# A nanobody against Kandleria vitulina serine acetyltransferase

The surface this nanobody covers on serine acetyltransferase from Kandleria vitulina has two parts. One is a helical patch rich in arginine, lysine and tyrosine, and beside it lie strands and loops that present aromatic rings and exposed backbone. All structures and binding effects described here come from computation, and experiment might disagree with them.

Target sequence: MNKYIKSDLMRYYGKYDLLTCIRGYFRNSTFRFQCALRLCQSKGMMKLLGYFLWAINCTKKTIQISRHTKIGYGLFIGYGGLIMINSSAVIGDNCNLSQFVTVGSNHKKAATIGDNVYIGPNVCIVEDVHIGNNVSIGAWMDGG

Starting nanobody: EVQLVESGGGLVQAGGSLRLSCVASGIDIMFMNLAWYRQPPGNERDWVATIEGIHTRYADSVKGRFTVSRDNAKNTLYLQMNSLEPEDTATYYCWDYDNKIWGQGTLVTVSS

Numbering runs sequentially along each chain and follows no antibody scheme. At the start, the binder's CDR1 lies on the helical patch, with D28 forming a salt bridge to target R23 and F31 nestled among target Y13, T20, R23, G24 and R27. CDR2 runs past target R11 to Y13 and reaches F76 and N96. All three binder loops meet target Y79, through N33, E52 and Y97. Every change is made in the binder, and each mutant is built on and compared with the running best, initially this design.

1. M30E with F31L is expected to reduce affinity. The methionine lay against target Y13 and K15, and the glutamate instead forms salt bridges with K15 and R23, a sensible match of charge. The leucine keeps target Y13, R23 and R27 but no longer reaches T20 or G24. The lost packing may outweigh the new salt bridges, though this mutant cannot separate the two.

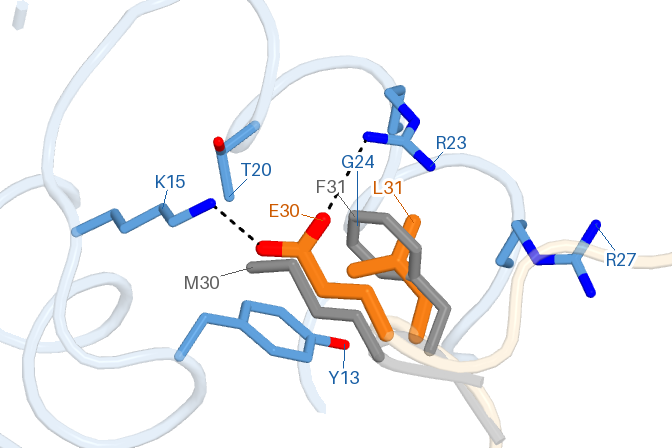
M30E and F31L near target Y13, K15, T20, R23, G24 and R27, with old side chains gray, new ones orange and target residues blue. These views use one predicted model apiece and draw its polar contacts as dashes; some don't hold up in repeat predictions, and the text doesn't count them.

2. F31L alone is much less likely to bind, by the model, which finds no reliable placement for the nanobody. In the starting pose, the broad phenyl ring seems to be an anchor against the helical patch that leucine cannot replace. The previous mutant fared less badly, which suggests that E30 was cushioning the loss.

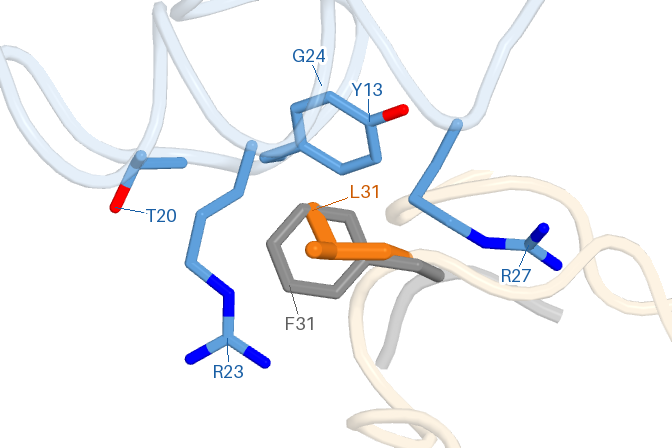
F31L with target Y13, T20, R23, G24 and R27.

3. With D28S, predicted affinity is far lower, and no convincing complex forms. The binder's aspartate both rested against target R23 and paired with its charge. Serine is shorter and neutral, so the likely cost is that salt bridge, on a patch where positive charges crowd together.

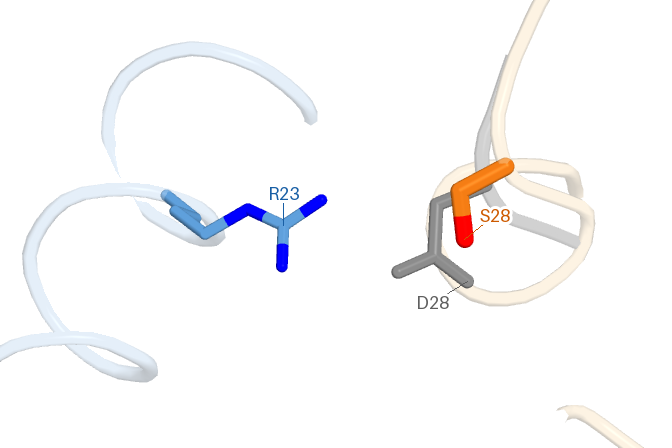
D28S beside target R23, with the mutant laid onto the earlier design's pose.

4. F31L with N33P outperforms the starting design in silico and becomes the running best. The pose shifts: L31 packs against target Y13, R23 and R27, and its backbone hydrogen-bonds to Y13 and N28. Whereas the asparagine leaned on target Y79, the proline only grazes N28 and G80. Binder M32 now meets target R27, T50 meets Y79, and E52 gains a hydrogen bond to N28. In exchange, binder M30 leaves target K15, I54 leaves R11, and H55 loses its bond to N96. Since F31L alone fared so poorly, the proline makes the difference in this background, perhaps by restricting CDR1 to a shape that suits leucine.

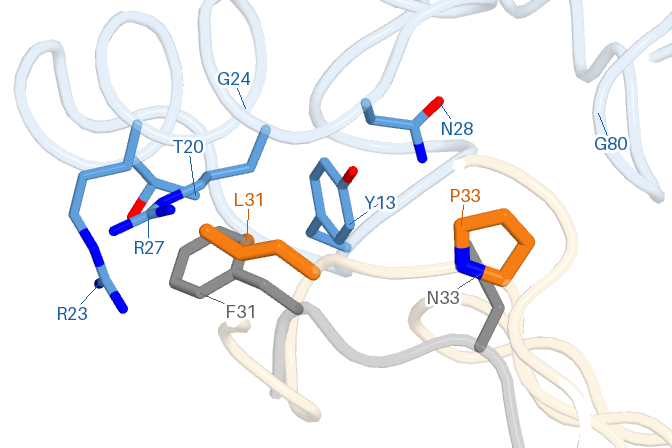
F31L and N33P with target Y13, T20, R23, G24, R27, N28 and G80.

5. E52I with H55G is predicted to destabilize the complex severely, leaving no dependable pose. In CDR2, E52 hydrogen-bonded to target N28 and the backbone of Y79, H55 bonded to the backbone of R11, and both touched F76. Isoleucine has no polar group to offer and glycine has no side chain, so either change could be responsible.

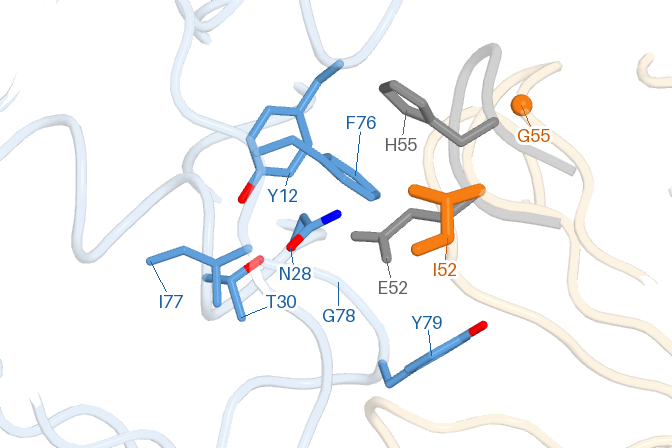
E52I and H55G laid onto the earlier design's pose, with target Y12, N28, T30, F76, I77, G78 and Y79.

6. Y97W underperforms badly in silico, and the model cannot settle on a binding mode. This CDR3 tyrosine packed against target Y79. Tryptophan is still aromatic, but its larger ring system may not fit the same space, and it lacks the hydroxyl.

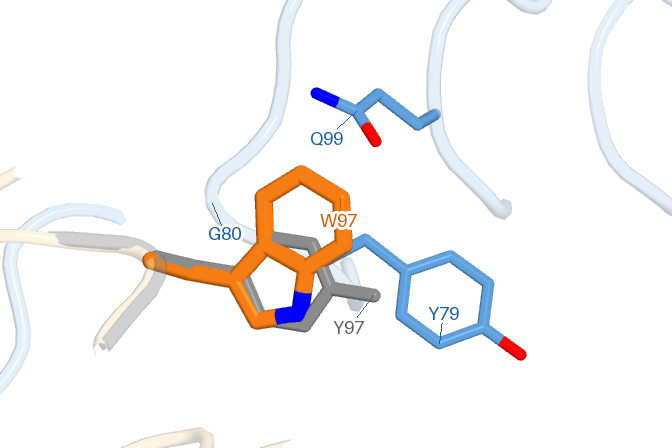
Y97W laid onto the earlier design's pose, with target Y79, G80 and Q99.

7. Predicted affinity is lower for H55Q with R57K. The glutamine preserves the histidine's contacts with target R11 and F76 and adds a hydrogen bond to N96, while neighboring I54 picks up target G14. The lysine still touches target Y118, but gives up the arginine's packing on Y79 and its hydrogen bonds to Y118 and the G143 backbone. The contacts point to the loss of the guanidinium group as the cost, although neither change is tested alone.

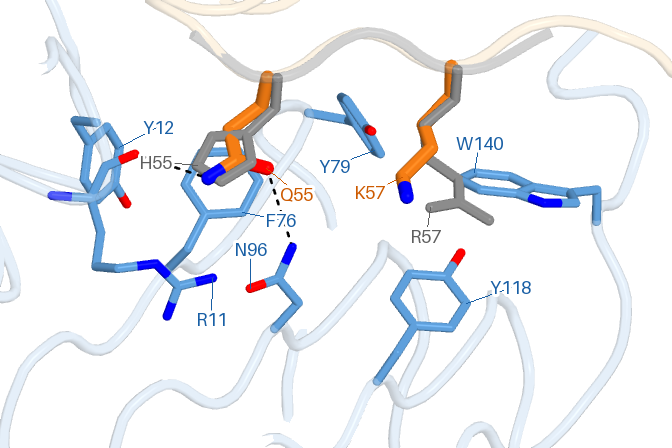
H55Q and R57K with target R11, Y12, F76, Y79, N96, Y118 and W140.

8. M32Q with T50V is expected to enhance affinity, and both changes are carried forward. Glutamine lies against target R27 as methionine did. Valine, which swaps the threonine hydroxyl for a methyl, keeps target Y79 and also reaches W140, and a nonpolar side chain plausibly suits these rings better. A like-charge approach between binder D60 and target D142 disappears, but it also did in the previous mutant, so that alone is not enough. Credit belongs to the pair.

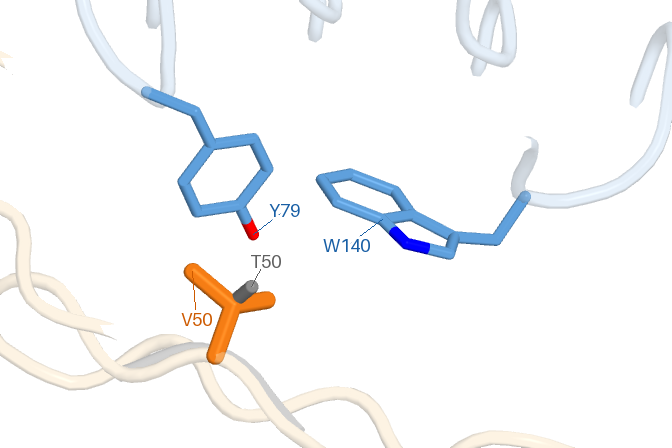
T50V with target Y79 and W140.

9. L31T with P33L makes the nanobody far less likely to bind, by the model, and no credible pose emerges. L31 was packed among target Y13, R23 and R27, and P33 had come to rest on Y79. Threonine offers less nonpolar surface, while leucine at 33 adds bulk and frees the backbone. Together they replace both residues that came in with the shifted pose.

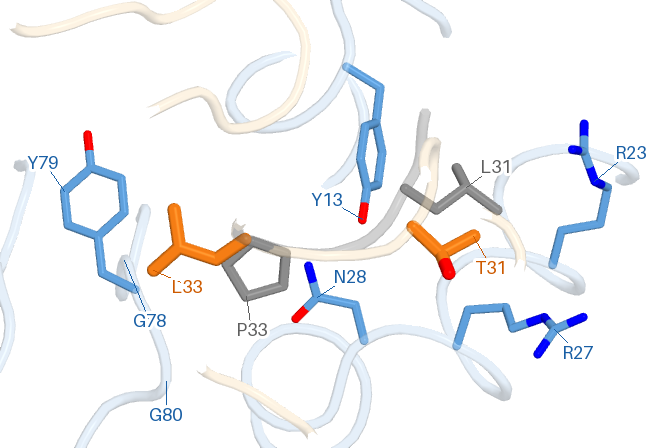
L31T and P33L laid onto the earlier design's pose, with target Y13, R23, R27, N28, G78, Y79 and G80.

10. M30E, now on its own, is predicted to stabilize the complex and joins the running best. In this pose the methionine only brushed target Y13, so there is little to give up, and the glutamate forms salt bridges with K15 and R23. Binder D98 loses a hydrogen bond to the backbone of target S29, evidently an affordable price. The same salt bridges appeared in the first mutant, where the accompanying F31L probably masked their value.

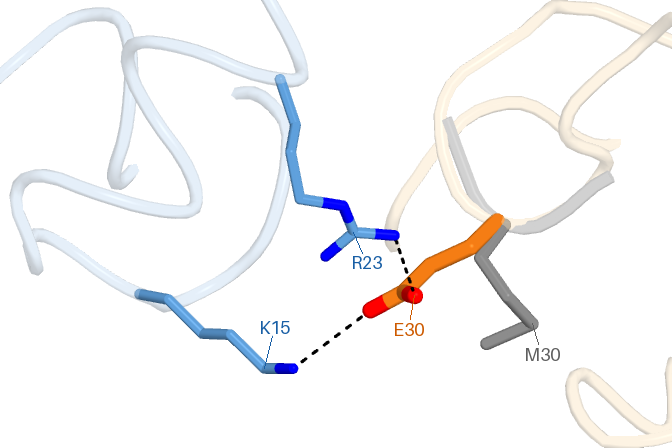
M30E with target K15 and R23.

11. G26L with G53K is expected to reduce affinity sharply, and the model finds no trustworthy arrangement. Both glycines made only glancing contact, G26 with target R27 and G53 with Y12 and Y13. Glycine can matter for the room it leaves or the turn it permits, however, and the lysine would also bring positive charge toward an already basic patch. Which change does the harm is unresolved.

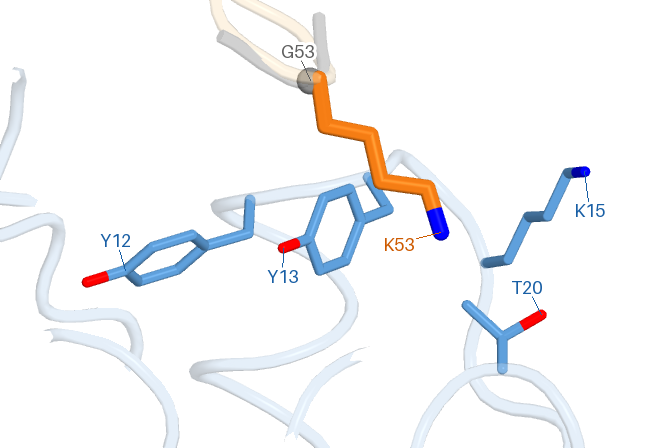
G53K laid onto the earlier design's pose, with target Y12, Y13, K15 and T20.

12. For I54F with H55V, predicted affinity falls steeply and the pose becomes uncertain. I54 packed against target Y13 and shared a backbone-to-backbone hydrogen bond with Y12. H55 touched target F76 and bonded to the R11 backbone and, once again, N96. Valine cannot make those side-chain hydrogen bonds, and a phenyl ring next door may push the two backbones apart.

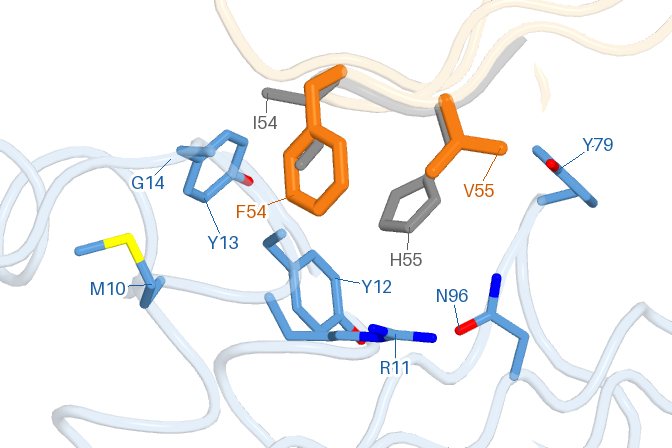
I54F and H55V laid onto the earlier design's pose, with target M10, R11, Y12, Y13, G14, Y79 and N96.

13. R57A with D98R is predicted to be strongly destabilizing, with no well-defined complex. Alanine removes most of the side chain that lay on target Y118. At CDR3 position 98, an aspartate that hydrogen-bonded to target S29 gives way to a long positive side chain near target R27 and R32, where repulsion is plausible.

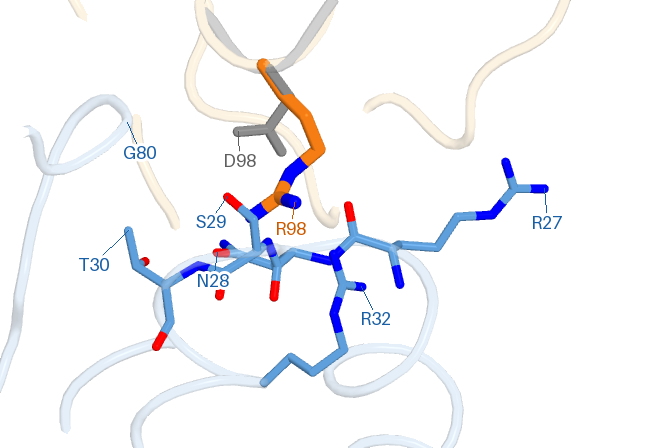
D98R laid onto the earlier design's pose, with target R27, N28, S29, T30, R32 and G80.

14. D98A underperforms by a wide margin in silico. The hydrogen bond to target S29 is gone, and the nanobody moves so that the alanine touches Y79. Binder D28 switches its salt bridge from target R23 to R27, and E30 loses its bridge to K15. New packing of E30 on target Y13 and L31 on N28 does not compensate. The aspartate appears to help hold the whole interface in register.

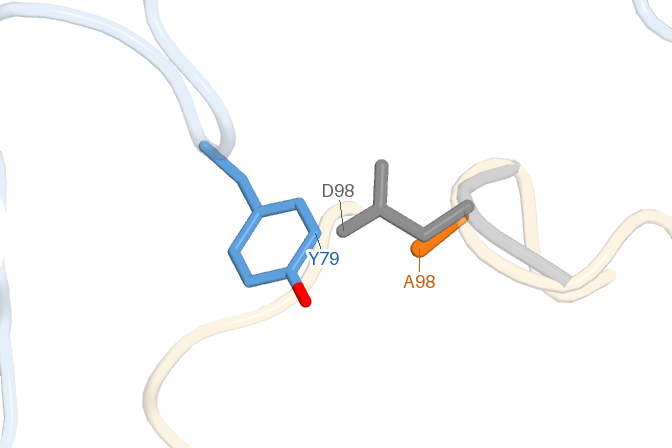
D98A with target Y79, the old binder laid onto the new pose.

15. D98I is likewise much less likely to bind, by the model, this time without any reliable pose. Isoleucine offers more surface than alanine but cannot hydrogen-bond to target S29 either. With both nonpolar replacements faring poorly, this site seems to need the aspartate's hydrogen bond, its charge, or both.

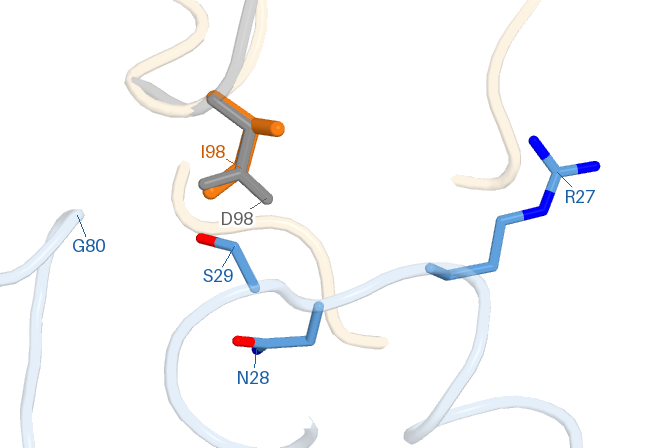
D98I laid onto the earlier design's pose, with target R27, N28, S29 and G80.

16. L31W gives a lower predicted affinity. The tryptophan keeps the leucine's contacts and extends to target T20 and G24, as the original phenylalanine did. Binder D28 gains a salt bridge to target R27, and D98 regains its bond to the S29 backbone. However, E30 loses its bridge to target K15, and Q32 comes off R27. The large ring may fill its site at its neighbors' expense, though the contacts alone do not settle the balance.

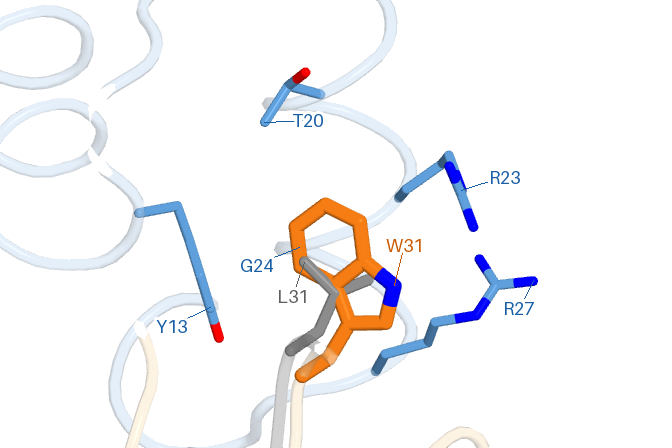
L31W with target Y13, T20, R23, G24 and R27.

17. G53L with Y97F is expected to reduce affinity greatly, and no convincing pose is found. Leucine adds bulk where the glycine skimmed target Y12 and Y13, while phenylalanine keeps the ring that packed on Y79 but drops its hydroxyl. Crowding at 53 would fit both this mutant and the earlier lysine, and a need for the hydroxyl would fit both replacements at 97. Neither explanation is isolated.

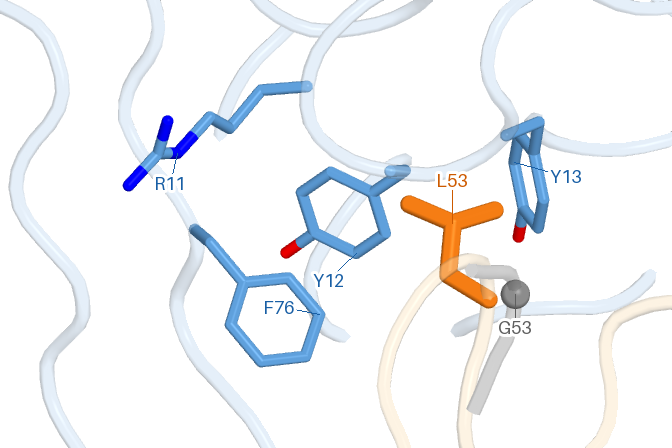
G53L laid onto the earlier design's pose, with target R11, Y12, Y13 and F76.

The best design overall is mutant 10, which carries M30E, F31L, M32Q, N33P and T50V. It far outperforms the start in silico, and its interface is predicted with confidence.

Final nanobody: EVQLVESGGGLVQAGGSLRLSCVASGIDIELQPLAWYRQPPGNERDWVAVIEGIHTRYADSVKGRFTVSRDNAKNTLYLQMNSLEPEDTATYYCWDYDNKIWGQGTLVTVSS

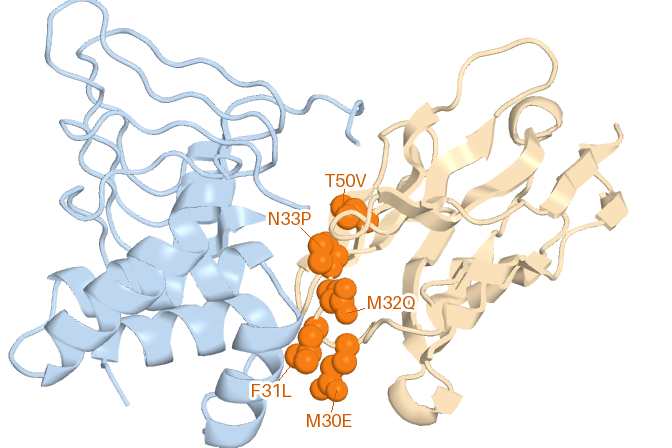
The whole final complex, with the target pale blue, the binder pale orange and the side chains that differ from the start as orange spheres.

Against this target, the predictions favor an acidic CDR1 facing the basic helical patch, with binder D28 paired to target R23 and E30 to K15 and R23. Position 31 wants a hydrophobic side chain matched to its loop: phenylalanine beats leucine alongside N33, whereas leucine beats tryptophan in the design carrying P33. Around target Y79 they favor close packing from binder P33, V50 and Y97, with Q32, which arrived together with V50, resting on target R27.

The polar contacts worth keeping are binder D98 to target S29, E52 to N28 and the Y79 backbone, H55 to N96 and the R11 backbone, and the backbone pairing of I54 with Y12. Binder R57 on target Y118 and framework W47 on M141 complete the footprint. The clearest things to avoid are neutralizing binder D28 or D98 and putting tryptophan at 31 or 97. On weaker evidence from paired changes, the predictions also discourage adding bulk at the binder's glycines 26 and 53, shortening R57, and stripping the hydrogen-bonding side chains from CDR2.